# Nanobody mutations at the surface of a PadR protein

The target is a bacterial transcription regulator PadR N-terminal domain-containing protein.

Target sequence: MNKEMLKGTIDLLILSVLKEEDNYGYQISKNITDKSDETFEIQEATLYLALKRLEKQGCIEAYWGEKTHGGKRKYYHIMDQGIKQLDGMKRDFQSLSEVVQRFM

Starting nanobody, numbered sequentially rather than by an antibody scheme: QVQLVESGGGLVQPGGSLRLSCAASGFTFLDYAMTWVRQAPGKGPEWIATIFPSGSTLYADSTKGRFTISRDNAKNTLYLQMTSLKPEDTALYYCARGGPGRRGWLHFDYRGPGTQVTVSS

A model of the two together, with the target as the first chain:
């Protein structure tokens, strides 16, 4: 997948994963990789920058959860603002796809 | 050891108000999301509200606009202000350390014993 195309979709993919259930960074990345049949592999640094951006925008909230025999995991929950942003991004992507298909 | 102890429940008439408290100890309260859950007889647990470390809040649709979650980090205490109470609000209310979770299963690791709220005329 082209790197420039990824920049426009990372937030959409993260919010889509979190809309299904609260999750933590590693598992968000793994879900994206698995659901894309390994087409998308998001580097750790890129993922955490996107999570920080989404948190700052009020789209997600972070909270600590515990794991078995381990330390804490930072979970994320999608907020109403994040759902609204996700819906908007999906509509924009669909509109762009329809336009592009007219030239294919 | 983590302890969560609820108080403030009781018998109240429809339309009435109650304020529930949850005293927390044994952990750094301000770092954790805190949640209120209720369980009516013969039903599964129902998520009510969560307050995040940031102060942001979430509410279930069934109680939105009537219940207010808040926290006092200096006192390690979680609150639920309930107003316009209805008979269907009758339940055991407990606080939990954690967030809203996934697919009807809450992400919490500790809960209190609960405080009974009964709304009856």
């Amino acid at each position: 997948m082209n790197k420039e195309m990824l920049k426009g979709t990372i937030d959409l993919l993260i919010l889509s994963v979190l809309k299904e259930e609260d999750n933590y960074g590693y598992q968000i990345s793994k879900n994206i990789t698995d659901k894309s049949d390994e087409t998308f592999e998001i580097q750790e640094a890129t993922l955490y920058l996107a999570l920080k951006r989404l948190e700052k925008q009020g789209c997600i909230e972070a909270y600590w959860g515990e794991k078995t025999h381990g330390g804490k995991r930072k979970y994320y929950h999608i907020m109403d603002q994040g759902i609204k942003q996700l819906d908007g991004m999906k509509r924009d992507f669909q509109s762009l796809s329809e336009v592009v298909q007219r030239f294919m | 050891q983590v302890q969560l102890v609820e108080s403030g429940g009781g018998l109240v008439q429809p339309g009435g108000s109650l304020r529930l408290s949850c005293a927390a100890s044994g952990f750094t309260f301000l770092d954790y999301a805190m949640t209120w859950v209720r369980q009516a007889p013969g039903k599964g647990p129902e998520w009510i509200a969560t307050i995040f470390p940031s102060g942001s809040t979430l509410y279930a649709d069934s109680t939105k606009g009537r219940f207010t979650i808040s926290r006092d980090n200096a006192k390690n205490t979680l609150y639920l202000q309930m107003t316009s109470l209805k008979p269907e609000d009758t339940a055991l209310y407990y606080c939990a350390r954690g967030g809203p979770g996934r697919r009807g299963w809450l992400h919490f690791d500790y809960r209190g014993p609960g405080t009974q709220v009964t709304v009856s005329s």

All structures and binding effects here are computed, and confirming them would take experiments.

## 1. What happens with threonine in place of Ser54 and aspartate in place of Gly101?

Binding is predicted to weaken greatly, so the starting nanobody remains the current lead. In that lead, Ser54 in CDR2 hydrogen-bonds to target Glu61, and the backbone of Gly101 in CDR3 bonds to target Asp22. The variant has no reliable pose. The new aspartate may repel target Asp22, but the two mutations cannot be judged separately.

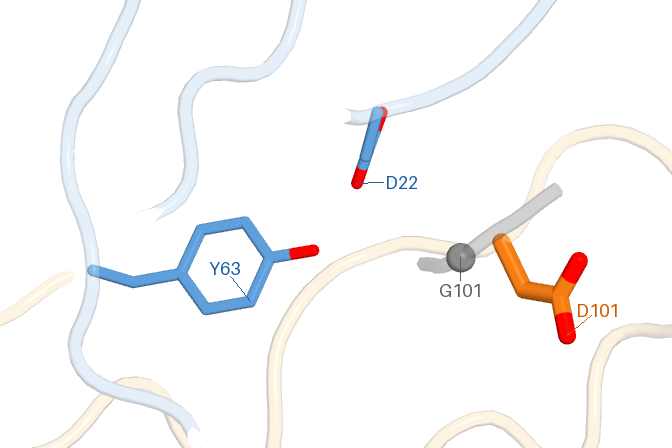
Aspartate in place of Gly101 is overlaid on the earlier pose, with the old residue gray, the new one orange, and target Asp22 and Tyr63 blue. These views use one predicted model apiece and draw its polar contacts as dashes; the text counts only contacts that most of the models share.

## 2. How does methionine in place of Arg97 fare?

This design is less likely to bind, by the model, and is set aside. Arg97 in CDR3 forms a salt bridge with target Glu66, whereas uncharged methionine finds no lasting contact. The pose also shifts: the binder gains two backbone hydrogen bonds, but its Ser56 leaves target Glu61 and its Leu58 leaves target Met79. The cost may therefore extend beyond the salt bridge.

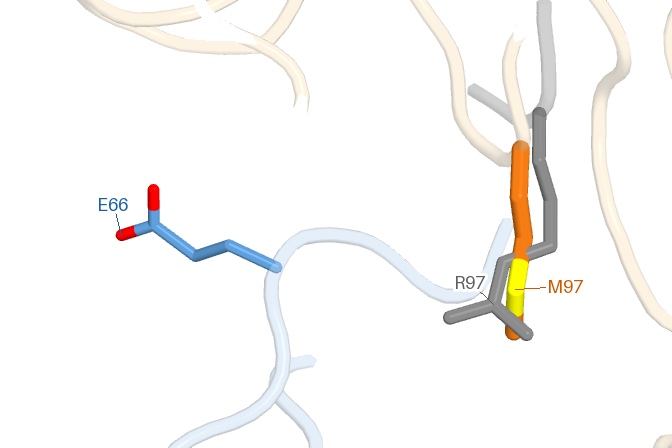
Methionine in place of Arg97 is shown with target Glu66.

## 3. What about aspartate in place of Ser54?

The mutation is computed to be strongly unfavorable, leaving the current lead unchanged. The binder's serine hydrogen-bonds to target Glu61. Aspartate would put a negative charge beside that glutamate and remove a hydrogen-bond donor. Repulsion is plausible, though there is no dependable pose in which to check it.

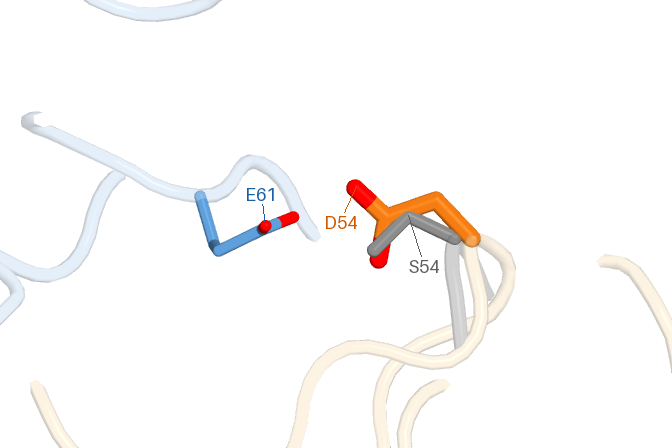
Aspartate in place of Ser54 is overlaid on the earlier pose beside target Glu61.

## 4. What follows from glycine in place of Phe52 and lysine in place of Arg102?

By the model, the pair makes binding far less likely, and neither mutation is kept. Phe52 in CDR2 rests against target Glu61, Tyr63, His77 and Met79, while Arg102 in CDR3 forms a salt bridge with target Glu21. The variant cannot be placed with confidence. Since lysine retains the charge, the missing ring is the likelier cause, though this design does not isolate it.

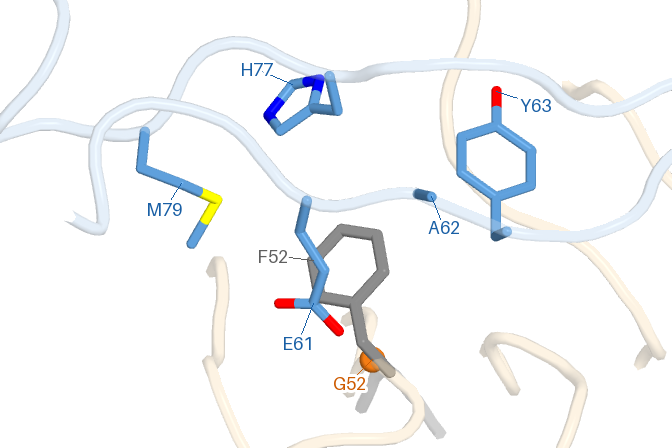
Glycine in place of Phe52 appears with target Glu61, Tyr63, His77 and Met79.

## 5. What does tryptophan in place of Tyr32 do?

It is predicted to strengthen binding, and this design becomes the current lead. Tyrosine at this CDR1 position lies against target Trp64. The larger tryptophan keeps that contact and also reaches target Lys72, which may explain the gain. Meanwhile, target Glu66 loses both its salt bridge with binder Arg97 and its close approach to the like-charged binder Asp109.

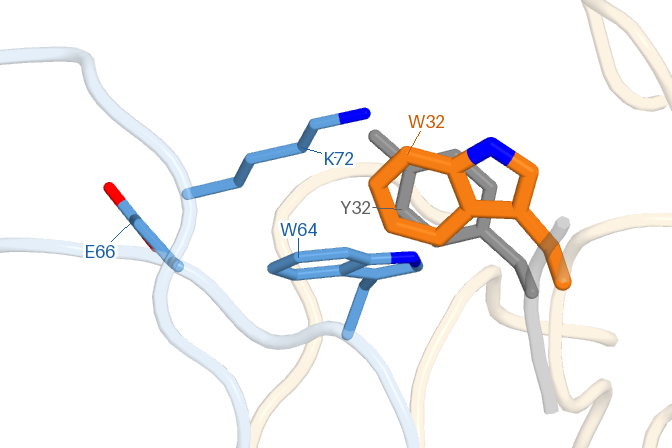
Tryptophan in place of Tyr32 is shown with target Trp64, Glu66 and Lys72.

## 6. How does leucine in place of Phe52 compare?

Predicted binding weakens, so phenylalanine stays. Leucine still touches target Glu61, Tyr63 and His77, but misses Met79. Although some contacts form elsewhere, binder Leu58 also loses target Met79, binder Pro100 loses target His77, and binder Ser56 loses its hydrogen bond. The broad aromatic ring seems to fill this patch better than a smaller, branched side chain.

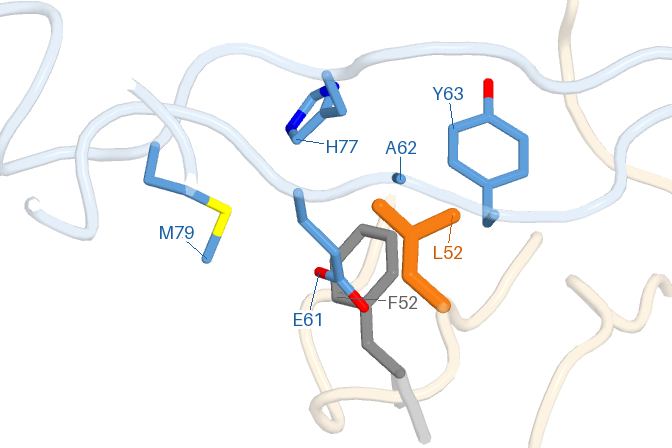
Leucine in place of Phe52 is drawn with target Glu61, Tyr63, His77 and Met79.

## 7. What comes of phenylalanine in place of Pro100 and valine in place of His107?

Together these CDR3 mutations are computed to be highly unfavorable, and both are dropped. In the current lead, Pro100 sits against target Tyr63 and His77, and His107 against target Tyr63 and Tyr75. No trustworthy pose emerges for the variant. Losing proline's rigidity or histidine's polar ring could each contribute.

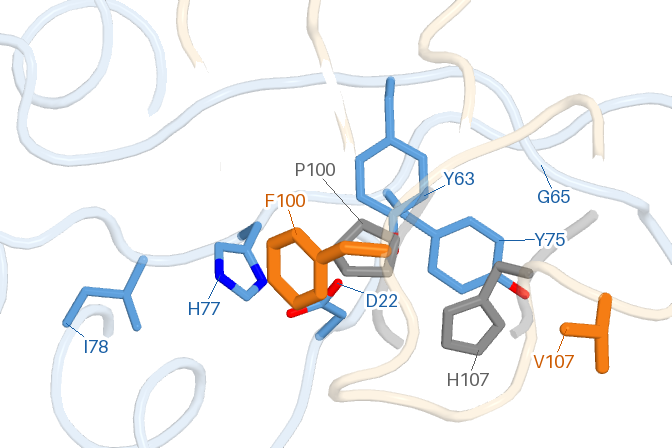
Phenylalanine in place of Pro100 and valine in place of His107 are overlaid on the earlier pose near target Tyr63, Tyr75 and His77.

## 8. What about tyrosine in place of Trp32 and asparagine in place of His107?

This design is more likely to bind, by the model, and takes over as the current lead. Binder Tyr32 touches target Trp64 and now hydrogen-bonds to target Lys72. Binder Asn107 keeps histidine's contacts with target Tyr63 and Tyr75, adds Gly65, and bonds to the backbone of Glu66.

With tyrosine restored, only Asn107 differs from the starting nanobody, so it accounts for the predicted gain over the start. Its compact amide appears well suited to the target's backbone here.

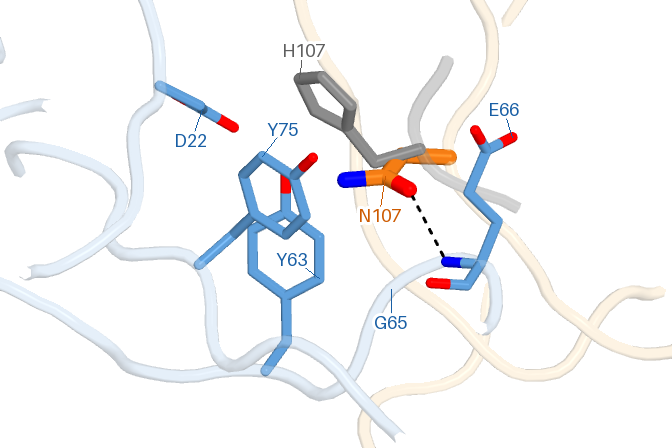
Asparagine in place of His107 is shown with target Tyr63, Gly65, Glu66 and Tyr75.

## 9. What is the effect of valine in place of Leu58?

The mutation is computed to be favorable and joins the current lead. At this CDR2 position, both side chains touch target His77 and Met79, so local contacts do not explain the gain. Elsewhere, binder Arg103 acquires a hydrogen bond to the backbone of target Glu20, perhaps because the shorter valine lets the nanobody settle differently.

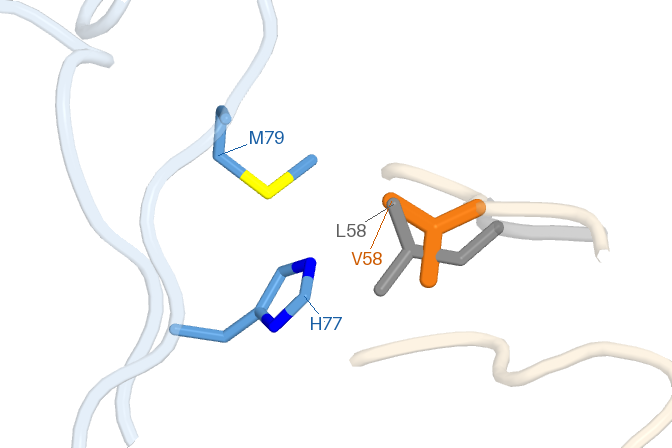
Valine in place of Leu58 appears beside target His77 and Met79.

## 10. How does lysine in place of Gly101 fare?

A large loss of binding is predicted, and glycine stays. The binder's glycine backbone hydrogen-bonds to target Asp22 and Tyr63, while lysine makes no persistent contact. Binder Arg103 trades its bond to target Glu20 for a salt bridge with target Glu21, and binder Asn107 loses target Gly65. The loop probably needs glycine's small size or flexibility to bring its backbone close.

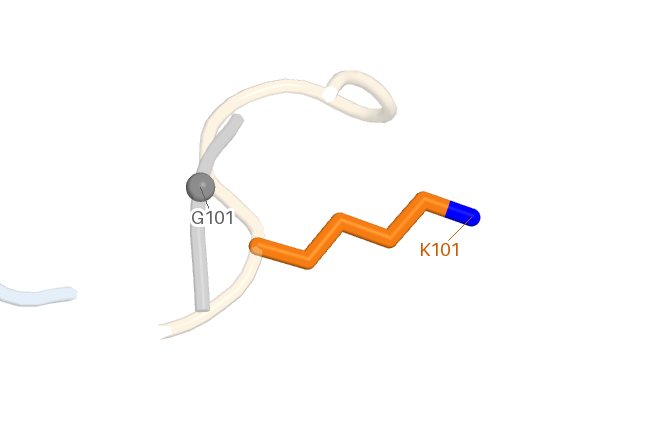
Lysine in place of Gly101 is shown with the earlier binder overlaid on the new pose.

## 11. What happens with arginine in place of Ser56 and tyrosine in place of Gly101?

The model rates this design less likely to bind, so the current lead stands. Ser56 in CDR2 hydrogen-bonds to target Glu61. Arginine forms a salt bridge there instead, touches target Met79 and bonds to the backbone of target Gly58. However, binder Tyr101 holds no stable contact, and binder Arg102 loses its salt bridge with target Glu21. The CDR3 losses appear to outweigh the new CDR2 contacts.

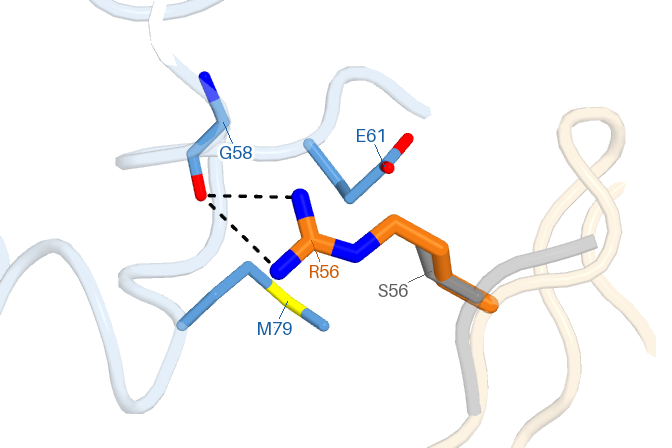
Arginine in place of Ser56 is drawn with target Gly58, Glu61 and Met79.

## 12. What does tryptophan in place of Gly99 do?

It is predicted to weaken binding sharply and is not kept. Gly99 in CDR3 only grazes target Tyr63, yet the variant has no reliable pose. Lost contacts explain little here, but a bulky ring may crowd the interface or distort the loop.

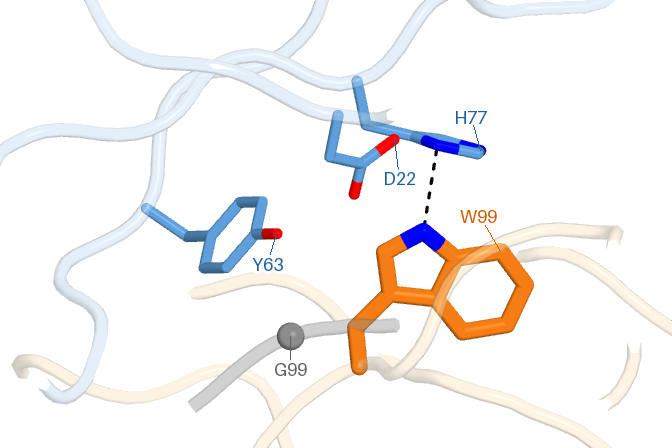
Tryptophan in place of Gly99 is shown with target Asp22, Tyr63 and His77.

## 13. What about tyrosine in place of Gly101 on its own?

Alone, it is computed to be very unfavorable, and the current lead is retained. Glycine's backbone bonds to target Asp22 and Tyr63 disappear, and tyrosine finds no steady partner. Binder Phe52 and Val58 also lose target Met79. The setback is larger than in design 11, suggesting that Arg56 partly compensates there.

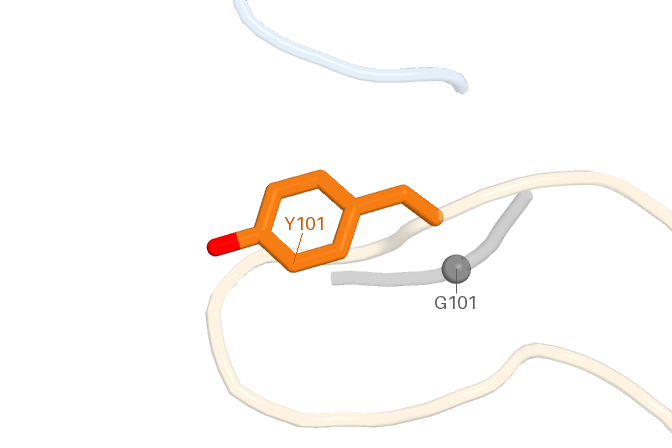
Tyrosine in place of Gly101 is shown with the earlier binder overlaid on the new pose.

## 14. How does tryptophan in place of Pro100 compare?

Binding becomes much less likely, by the model, so proline stays. The binder's proline fits against target Tyr63 and His77, whereas tryptophan merely brushes target Asp22. Next along the loop, Gly101 loses both backbone bonds and Arg102 its salt bridge. Proline's compact ring may thus position its neighbors as well as make contacts itself.

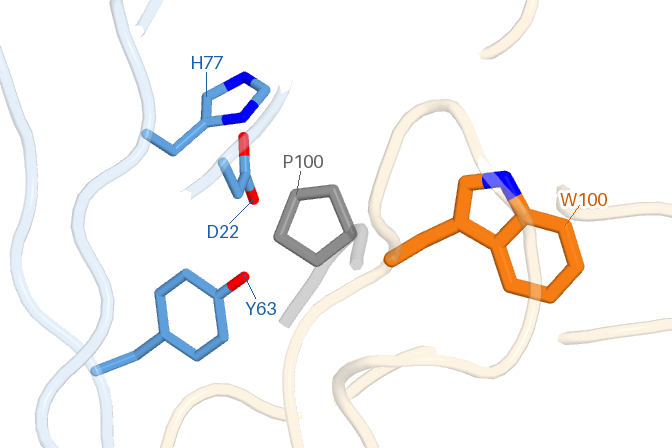
Tryptophan in place of Pro100 appears with target Asp22, Tyr63 and His77.

## 15. What comes of tryptophan in place of Asn107?

The mutation is predicted to weaken binding and is dropped. In the current lead, Asn107 hydrogen-bonds to target Tyr63 and the Glu66 backbone while nestling against Gly65 and Tyr75. Tryptophan only skims target Gly65 and Glu66, and binder Tyr110 loses its hydrogen bond to target Lys67. The site seems too tight for so large a ring.

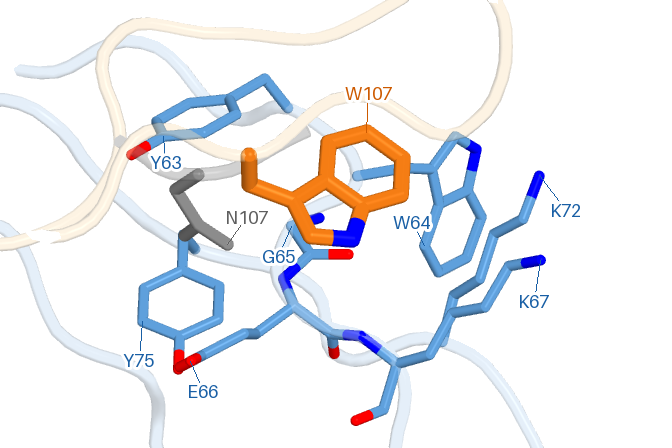
Tryptophan in place of Asn107 is drawn with target Tyr63, Gly65, Glu66, Lys67 and Tyr75.

## 16. What follows from phenylalanine in place of Ser56 and lysine in place of Arg103?

The computed effect is strongly unfavorable, and neither mutation is kept. Binder Phe56 touches target Glu61 and Met79 but cannot supply serine's hydrogen bond. In CDR3, Lys103 has no lasting contact, where arginine bonds to the backbone of target Glu20. Either lost bond could matter, and their shares are unresolved.

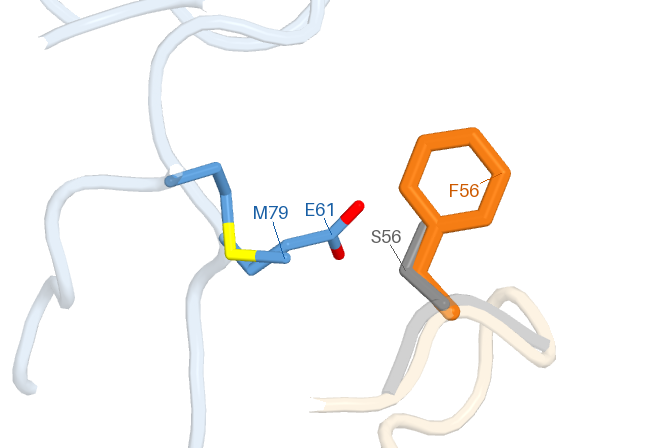
Phenylalanine in place of Ser56 is shown with target Glu61 and Met79.

## What does this target want from a binder?

Design 9 is the best overall, with valine in place of Leu58 and asparagine in place of His107. Its interface is modelled with confidence, and it is predicted to be far more likely to bind than the start.

Final sequence: QVQLVESGGGLVQPGGSLRLSCAASGFTFLDYAMTWVRQAPGKGPEWIATIFPSGSTVYADSTKGRFTISRDNAKNTLYLQMTSLKPEDTALYYCARGGPGRRGWLNFDYRGPGTQVTVSS

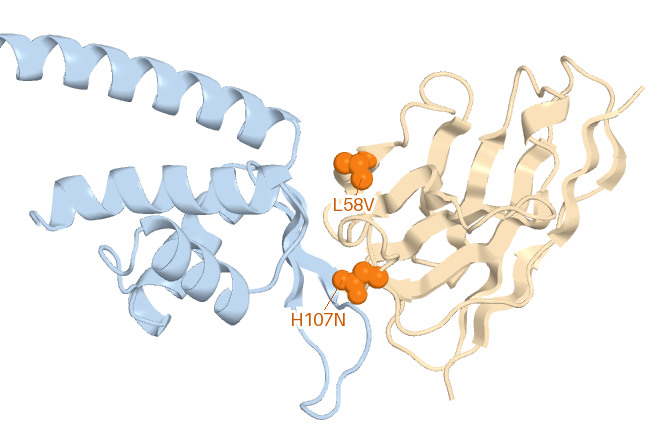
The whole final complex shows the target in pale blue and the binder in pale orange, with side chains that differ from the start as orange spheres.

The predictions favor close packing over the target strands bearing Tyr63 and His77, supplied by the binder's aromatic Phe52, small hydrophobic Val58 and compact Pro100. Binder position 32 suits an aromatic ring against target Trp64. Tryptophan is preferred there alongside His107 but is untested with Asn107.

Around this patch, they favor polar partners. Binder Ser54 and Ser56 offer hydrogen bonds to target Glu61, and the small amide of binder Asn107 reaches target Tyr63 and the Glu66 backbone. The binder's Gly101 backbone, Arg102 and Arg103 meet the acidic target stretch from Glu20 to Asp22. Arginine at binder position 56 may also suit, though it is never tested alone.

The predictions disfavor an acidic side chain at binder position 54, leucine at 52, methionine at 97 and tryptophan at 107. They are especially unfavorable to large side chains at 99 through 101, where the Gly99, Pro100 and Gly101 segment is best left intact.